Antibody Fv edits against the RimM PRC barrel domain

The target was the PRC barrel domain of ribosome maturation factor RimM from Streptococcus sanguinis: DGEFYYHEIIGLEVYENDVLLGTIKEILQPGANDVWVVKRKGKRDLLLPYIPPVVLGINIEQGRVDVEIPEGL

The starting Fv, with heavy (H:) and light (L:) chains each numbered sequentially, was: VH: QVQLVQSGAEVKKPGASVKVSCKASGYTFTDHVLHWVRQAPGQGLEWMGRINPLDGITKYAPRLQDRVTMTRDTSTSTVYMELSSLRSEDTAVYYCAREGRSFSLAYWGQGTTVTVSS VL: DVVMTQSPLSLPVTLGQPASISCKSSQSLVDSNGNNKLHWFQQRPGQSPRRLIYKASNRASGVPDRFSGSGSGTDFTLKISRVEAEDVGVYYCMQMLHLPDTFGQGTRLEIK

Predicted starting complex, target first:
């Protein structure tokens, strides 16, 4: 049910509204939800919680993930 | 307005290489992935591969991966496709195309005709 | 590779009449969100391909409403409700769920 190994997630291209934001470099496990750290060129890392409202779709074969960034991030 | 402008037609001999350029404008170059698609005379479309402009990472069609190289230059907003060890069956129009919604290929270059003949 | 099979390959149509093109994939094109990663393109004579439909049923900007797409999973259809002269060309379906991305063989639409 949507479970993935860390090595499958690291390196995925991250998109919001069809715009390439960056790539996942690290996964943090602070508690209830994993947090995906997205490396972006020339910008701060983006910390995305791995929850359904944020992570809209994952395609491991294509190396891509669609997200909706929460307001305030 | 998004535009993809490709380099001009090429005539090559078998065994040579060709490098086709695609200059992007009208958007932030690193926001969208670019693909290369070719079409032999009278034939359908064949996907060749794609390049991520942020990090330069590529994914190639397996039957071409030994002969194709895609690169980009972020300073000129240009992607390149190089095909080596050319054969007559590589005669085709080569298109670059940019992703749009749901990664569909929303914008296409004008095409570059490559003719391989002895 | 996912094989995309279009039918018919040649489609002569009388002006003003409907046209229908089938595209079948050898594997499901439904992603983990329930979206069909199937797109349709039109290539007019002498021109670059043009996107018509994305995600099976969404009409691209600037595409007339006489074009519609439907289907899910492995079976997809492109319909033109009333064929016009400018619709002459070759139509391709394309899947972008599985690597490598693949196209159907194309359907040549002609006015009889």
């Amino acid at each position: 049910d949507g479970e993935f190994y860390y090595h499958e997630i690291i390196g995925l291209e991250v998109y919001e509204n069809d715009v390439l934001l960056g790539t996942i470099k690290e996964i943090l496990q602070p508690g209830a939800n994993d947090v995906w750290v997205v490396k972006r060129k020339g910008k701060r890392d983006l910390l995305l919680p791995y929850i359904p409202p944020v992570v809209l779709g994952i395609n491991i074969e294509q190396g891509r993930v669609d997200v909706e960034i929460p307001e305030g991030l | 307005q998004v535009q993809l402008v490709q380099s001009g037609a090429e005539v090559k001999k078998p065994g040579a290489s060709v490098k086709v350029s695609c200059k992007a404008s009208g958007y932030t170059f690193t926001d969208h992935v670019l693909h290369w698609v070719r079409q032999a005379p009278g034939q359908g479309l064949e996907w060749m591969g794609r390049i991520n402009p942020l990090d330069g990472i590529t994914k190639y069609a397996p039957r071409l991966q030994d002969r194709v190289t895609m690169t980009r230059d972020t300073s000129t907003s240009t992607v390149y496709m190089e095909l080596s060890s050319l054969r007559s069956e590589d005669t085709a129009v080569y298109y670059c195309a940019r992703e749009g919604r749901s990664f569909s290929l929303a914008y296409w270059g004008q095409g570059t005709t490559v003719t391989v003949s002895s | 590779d996912v094989v995309m099979t279009q039918s018919p390959l040649s489609l002569p149509v009388t002006l003003g009449q409907p046209a229908s093109i089938s595209c079948k994939s050898s594997q499901s094109l439904v992603d983990s969100n329930g979206n069909n990663k199937l797109h349709w393109f039109q290539q007019r004579p002498g021109q670059s391909p043009r996107r018509l439909i994305y995600k099976a049923s969404n009409r691209a900007s600037g595409v007339p409403d006489r074009f519609s797409g439907s289907g899910s999973g492995t079976d997809f259809t492109l319909k033109i409700s009333r064929v016009e002269a400018e619709d002459v060309g070759v139509y391709y379906c394309m899947q972008m769920l599985h690597l490598p991305d693949t196209f159907g063989q194309g359907t040549r639409l002609e006015i009889k």

All structures and binding changes described here were computed, and none was observed experimentally.

The first mutant combined H:His35 to Trp with H:Lys59 to Gln, at positions that only grazed target Arg64 and Gln62, respectively. It was predicted to impair binding severely, so the starting Fv remained the working design. No reliable binding mode emerged. The bulky indole may have crowded the base of the heavy-chain loops, although neither edit was examined alone.

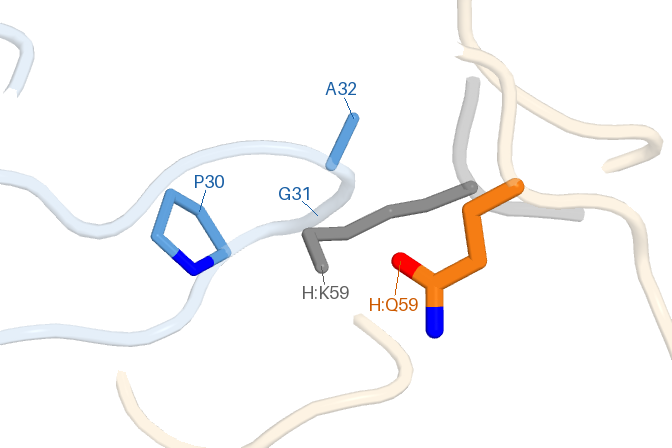
H:Lys59 to Gln (old side chain gray, new orange) with target Pro30, Gly31 and Ala32 (blue), the earlier binder superimposed on the new pose. Throughout, dashed lines are the polar contacts of just the one model drawn; only those that persist from model to model count as bonds in the text.

Next came H:Asn52 to Lys and L:Asp101 to Asn. The asparagine had rested against target Glu13 and hydrogen-bonded to it, while the aspartate bonded to target Gln62. The modelled interaction became much weaker. Yet H:Lys52 formed a salt bridge with Glu13 and reached target Leu20 and Thr23, and L:Asn101 kept its bond. L:His98 lost its backbone bond to Gln62, but the contacts did not explain so large a decline.

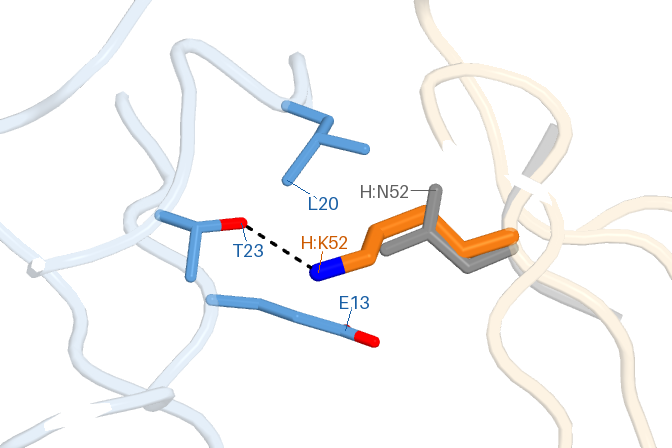
H:Asn52 to Lys, with target Glu13, Leu20 and Thr23.

The third mutant carried H:Asn52 to Ala at target Glu13, H:Gly100 to Arg at the fringe of target Asp18, and L:His98 to Arg, where histidine had hydrogen-bonded to target Glu61 and Gln62. This combination was predicted to be deleterious. L:Arg98 paired with the charge of Glu61, but H:Arg100 added little and L:Leu99 lost its backbone bond to Glu61. Alanine also gave up the hydrogen bond to Glu13, plausibly contributing to the decline.

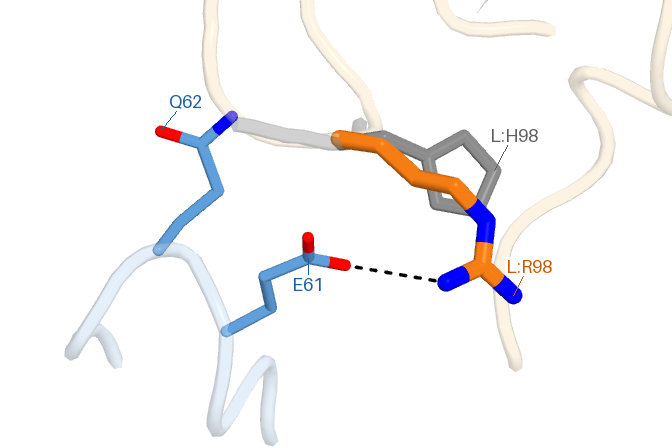
L:His98 to Arg, with target Glu61 and Gln62.

H:Leu54 to Tyr altered a residue lying against target Leu20 and Lys41, and the accompanying L:Asp101 to His altered a hydrogen-bond partner of target Gln62. Predicted binding was greatly impaired. The Fv could not be placed with confidence, so a poor fit of either larger ring remained conjecture.

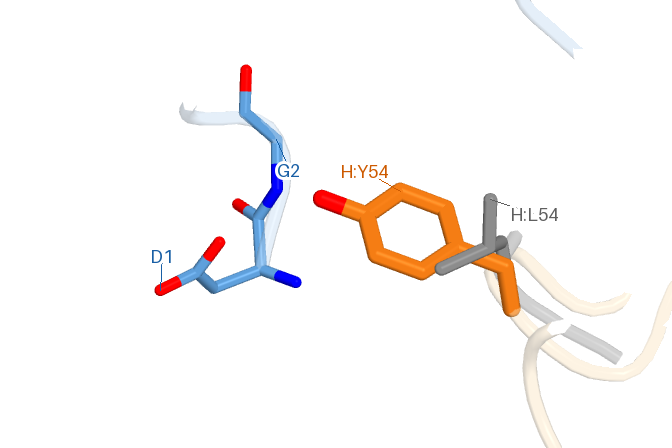
H:Leu54 to Tyr with target Asp1 and Gly2, the earlier binder superimposed on the new pose.

In the fifth mutant, H:Asn52 to His changed the hydrogen-bond partner of target Glu13, and H:Glu99 to Gln changed the salt-bridge partner of target Arg64. The pair was predicted to be strongly deleterious. Its geometry was uncertain, but a neutral amide cannot balance arginine's charge as a carboxylate does, which offered one likely cause.

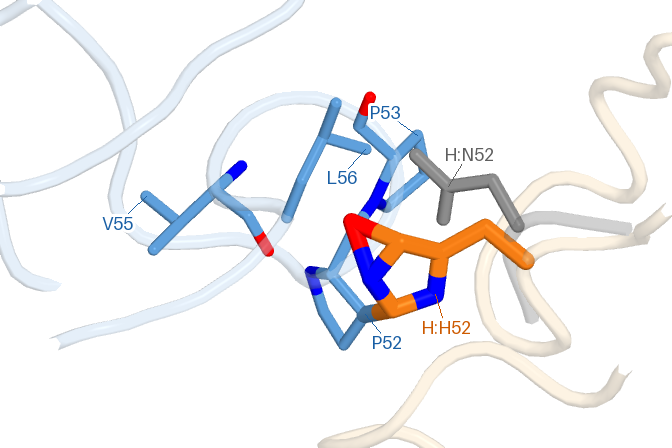
H:Asn52 to His with target Pro52, Pro53, Val55 and Leu56, the earlier binder superimposed on the new pose.

H:Gly100 to Asn was then paired with L:Leu97 to Thr. The glycine had scarcely reached target Asp18, and the leucine had made a backbone hydrogen bond to target Asn59. The modelled interaction weakened sharply, leaving no dependable contacts to inspect. Losing a flexible glycine or adding a beta-branched threonine could have distorted the corresponding CDR3 loop.

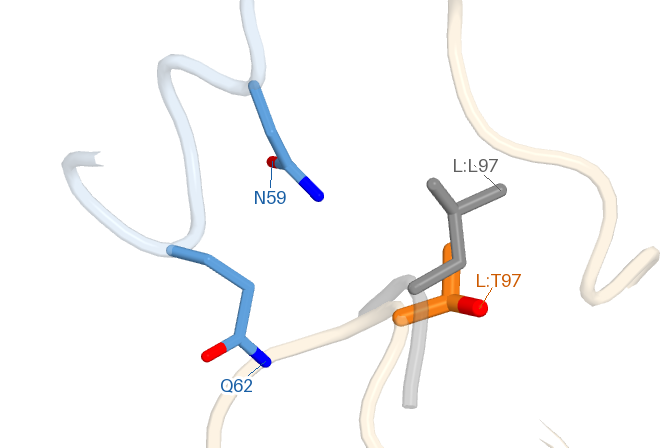
L:Leu97 to Thr, with target Asn59 and Gln62.

The seventh mutant contained H:Asp55 to Gln, at a marginal contact with target Thr23, and L:Leu99 to Lys, where leucine had lain against target Glu61 and bonded to it through the backbone. These edits were predicted to impair binding heavily. Although lysine might seem to suit a nearby glutamate, the complex was too uncertain to show such pairing or explain the loss.

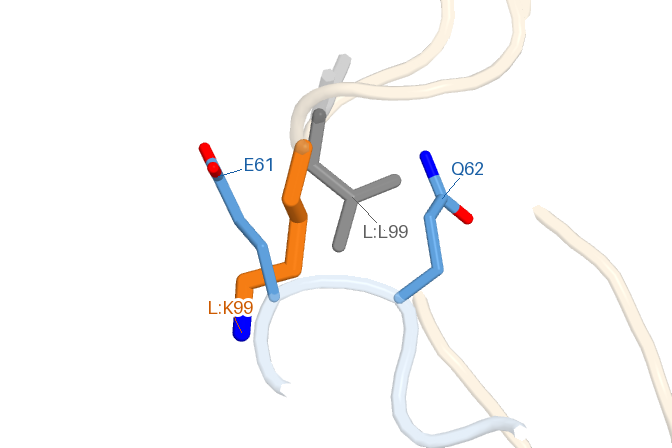
L:Leu99 to Lys, with target Glu61 and Gln62.

Within CDR-L3, L:Met96 to His was combined with L:His98 to Arg. The methionine had brushed target Gln62, while the original histidine bonded to both target Glu61 and Gln62. The outcome was predicted to be neutral, and the working design was unchanged. L:His96 leaned on Gln62 and hydrogen-bonded to target Arg64, and L:Arg98 formed a salt bridge with Glu61. Loss of the L:Leu99 backbone bond to Glu61, seen in both L:Arg98 mutants, may have offset these gains.

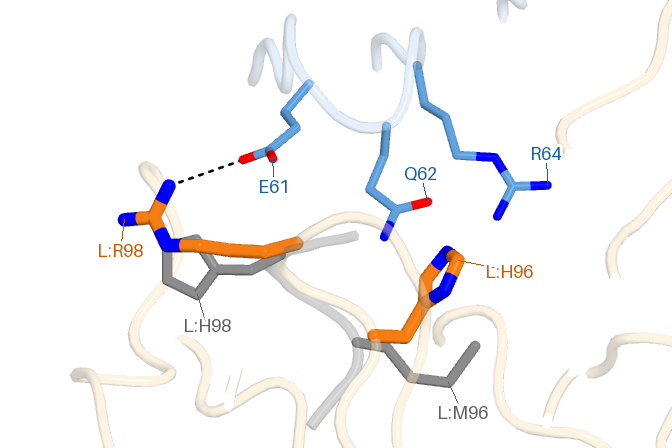
L:His98 to Arg and L:Met96 to His, with target Glu61, Gln62 and Arg64.

The ninth mutant joined H:Asp31 to Glu with H:Phe103 to Ser. The aspartate had touched target Val19 and shared a backbone hydrogen bond with target Leu20, and the phenyl ring had covered target Tyr15 and Arg64. Predicted binding hardly moved, and the mutant was not kept. H:Glu31 preserved the old contacts. Serine traded ring packing for a hydrogen bond to Arg64, and L:Asn33 gained bonds to target Gly57 and Asp66, suggesting that polar contacts compensated.

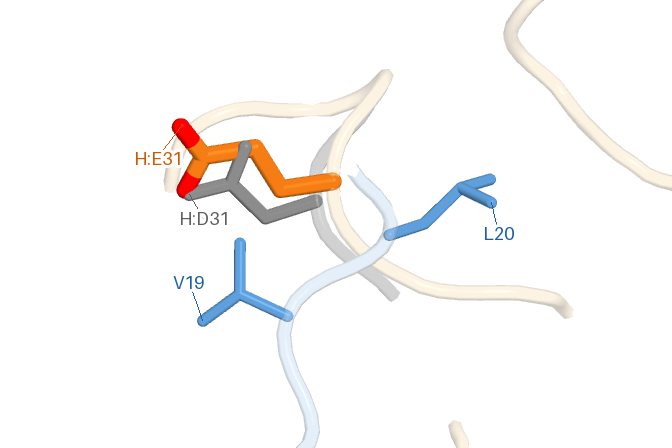
H:Asp31 to Glu, with target Val19 and Leu20.

H:Phe103 to His also changed the ring against target Tyr15 and Arg64, this time alongside L:Met96 to Asn at the edge of target Gln62. The pair was predicted to improve binding and entered the working design. Histidine retained the packing while hydrogen-bonding to target Arg64 and Asp66, and L:Asn96 made a backbone bond to Gln62. A polar ring probably suited this partly aromatic, partly charged patch, though the two contributions were not separated.

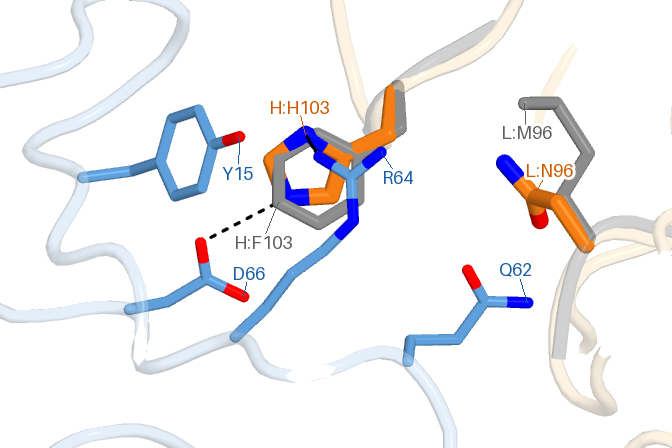
H:Phe103 to His and L:Met96 to Asn, with target Tyr15, Gln62, Arg64 and Asp66.

On that background, H:Asp31 to Glu lengthened the residue contacting target Val19 and Leu20, and H:Asp55 to Glu lengthened one that only skimmed target Thr23. The modelled interaction grew stronger, and both edits were carried forward. H:Glu31 made the same contacts as before, whereas H:Glu55 now pressed against Thr23 and hydrogen-bonded to it. The reach of that extra methylene was a plausible explanation, although no mutant isolated it.

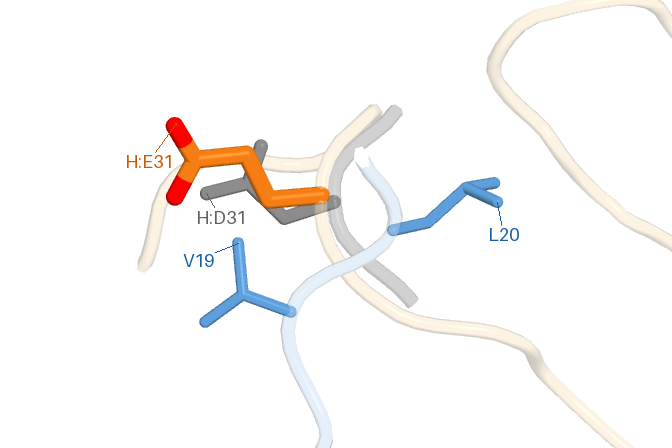
H:Asp31 to Glu, beside target Val19 and Leu20.

The twelfth mutant comprised H:His32 to Tyr, H:Val33 to Leu and L:Asn33 to Gln. In the working design, the histidine bonded to target Asp18 and touched Val19, the valine met target Tyr15, and the asparagine bonded to the backbone of target Leu56. The set was predicted to be slightly beneficial and was retained. H:Tyr32 kept only the Val19 contact, H:Leu33 stayed against Tyr15, and L:Gln33 lay along target Leu56 and Gly57 while bonding to Asp66. H:His103 lost its own bond to Asp66, so this exchange of contacts may have limited the gain.

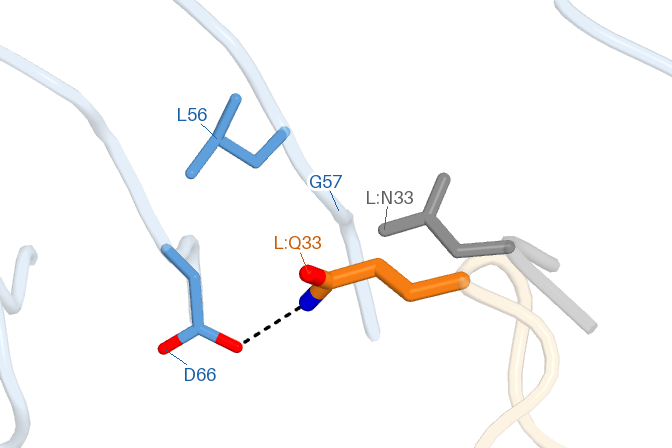
L:Asn33 to Gln, with target Leu56, Gly57 and Asp66.

H:Glu99 to Gln, at the salt bridge with target Arg64, was next combined with L:Leu99 to Asn, at the packing and backbone contact with target Glu61. The modelled interaction was far weaker than that of the working design, and no trustworthy orientation was found. Both positions had been altered in earlier, strongly deleterious mutants, consistent with a need for the charge, the leucine packing or both.

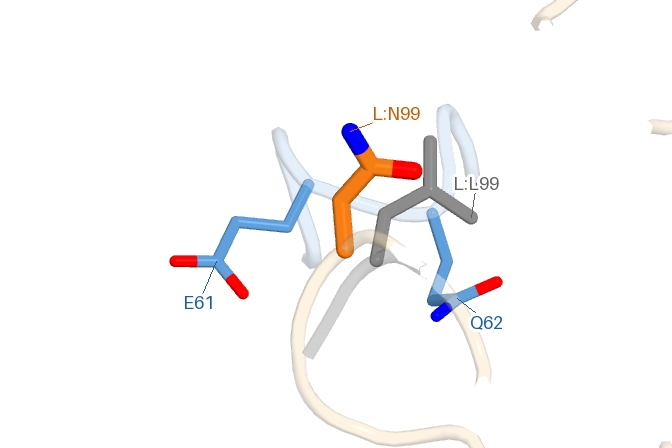
L:Leu99 to Asn, with target Glu61 and Gln62.

The fourteenth mutant introduced H:Glu31 to Tyr, at target Val19 and Leu20, and H:Arg50 to Gln. The arginine had hydrogen-bonded to the side chain and backbone of target Gln62 while sitting near the like-charged target Arg64. These edits were predicted to be highly deleterious and were discarded. Placement of the Fv was unreliable, but losing arginine's reach to Gln62 may have outweighed any relief of repulsion, or the tyrosine may have fitted poorly.

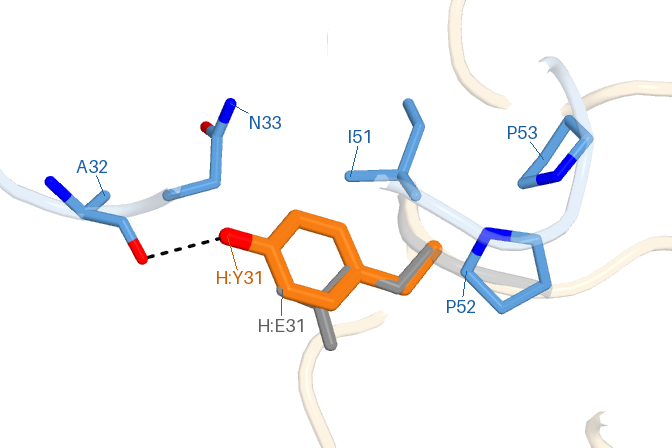
H:Glu31 to Tyr with target Ala32, Asn33, Ile51, Pro52 and Pro53, the earlier binder superimposed on the new pose.

The best design overall was the twelfth mutant, which carried H:Glu31, H:Tyr32, H:Leu33, H:Glu55, H:His103, L:Gln33 and L:Asn96. Its interface was modelled with confidence, and it was predicted to bind far better than the starting Fv. Its sequence was: VH: QVQLVQSGAEVKKPGASVKVSCKASGYTFTEYLLHWVRQAPGQGLEWMGRINPLEGITKYAPRLQDRVTMTRDTSTSTVYMELSSLRSEDTAVYYCAREGRSHSLAYWGQGTTVTVSS VL: DVVMTQSPLSLPVTLGQPASISCKSSQSLVDSQGNNKLHWFQQRPGQSPRRLIYKASNRASGVPDRFSGSGSGTDFTLKISRVEAEDVGVYYCMQNLHLPDTFGQGTRLEIK

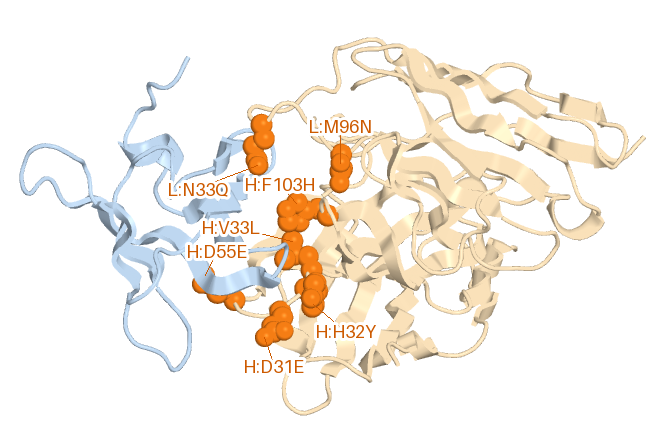
The final complex, with the target pale blue, the binder pale orange and side chains that differ from the start as orange spheres.

Overall, the predictions favored a binder that preserved its central polar contacts and extended those around them. Target Arg64 was best served by an acid at H:99 and a polar ring at H:103, which also covered target Tyr15. A small amide at H:52 suited target Glu13. H:Arg50 and L:Asp101 engaged target Gln62, while the backbone from L:96 to L:99 bonded to target Asn59, Glu61 and Gln62. Leucines at H:33, H:54 and L:99 supplied packing, and H:Glu31 and H:Tyr32 lay against target Val19. Slightly longer polar side chains at H:55 and L:33 reached target Thr23 and Asp66.

The predictions disfavored mutants that neutralized H:Glu99, replaced H:Asn52, H:Arg50 or L:Asp101, made L:97 or L:99 polar, or added bulk at H:31, H:35, H:54 or H:100 beyond that in the final design. New salt bridges to target Glu13 or Glu61 did not ensure a predicted gain. Because edits always came in combination, these preferences for individual positions remained inferences.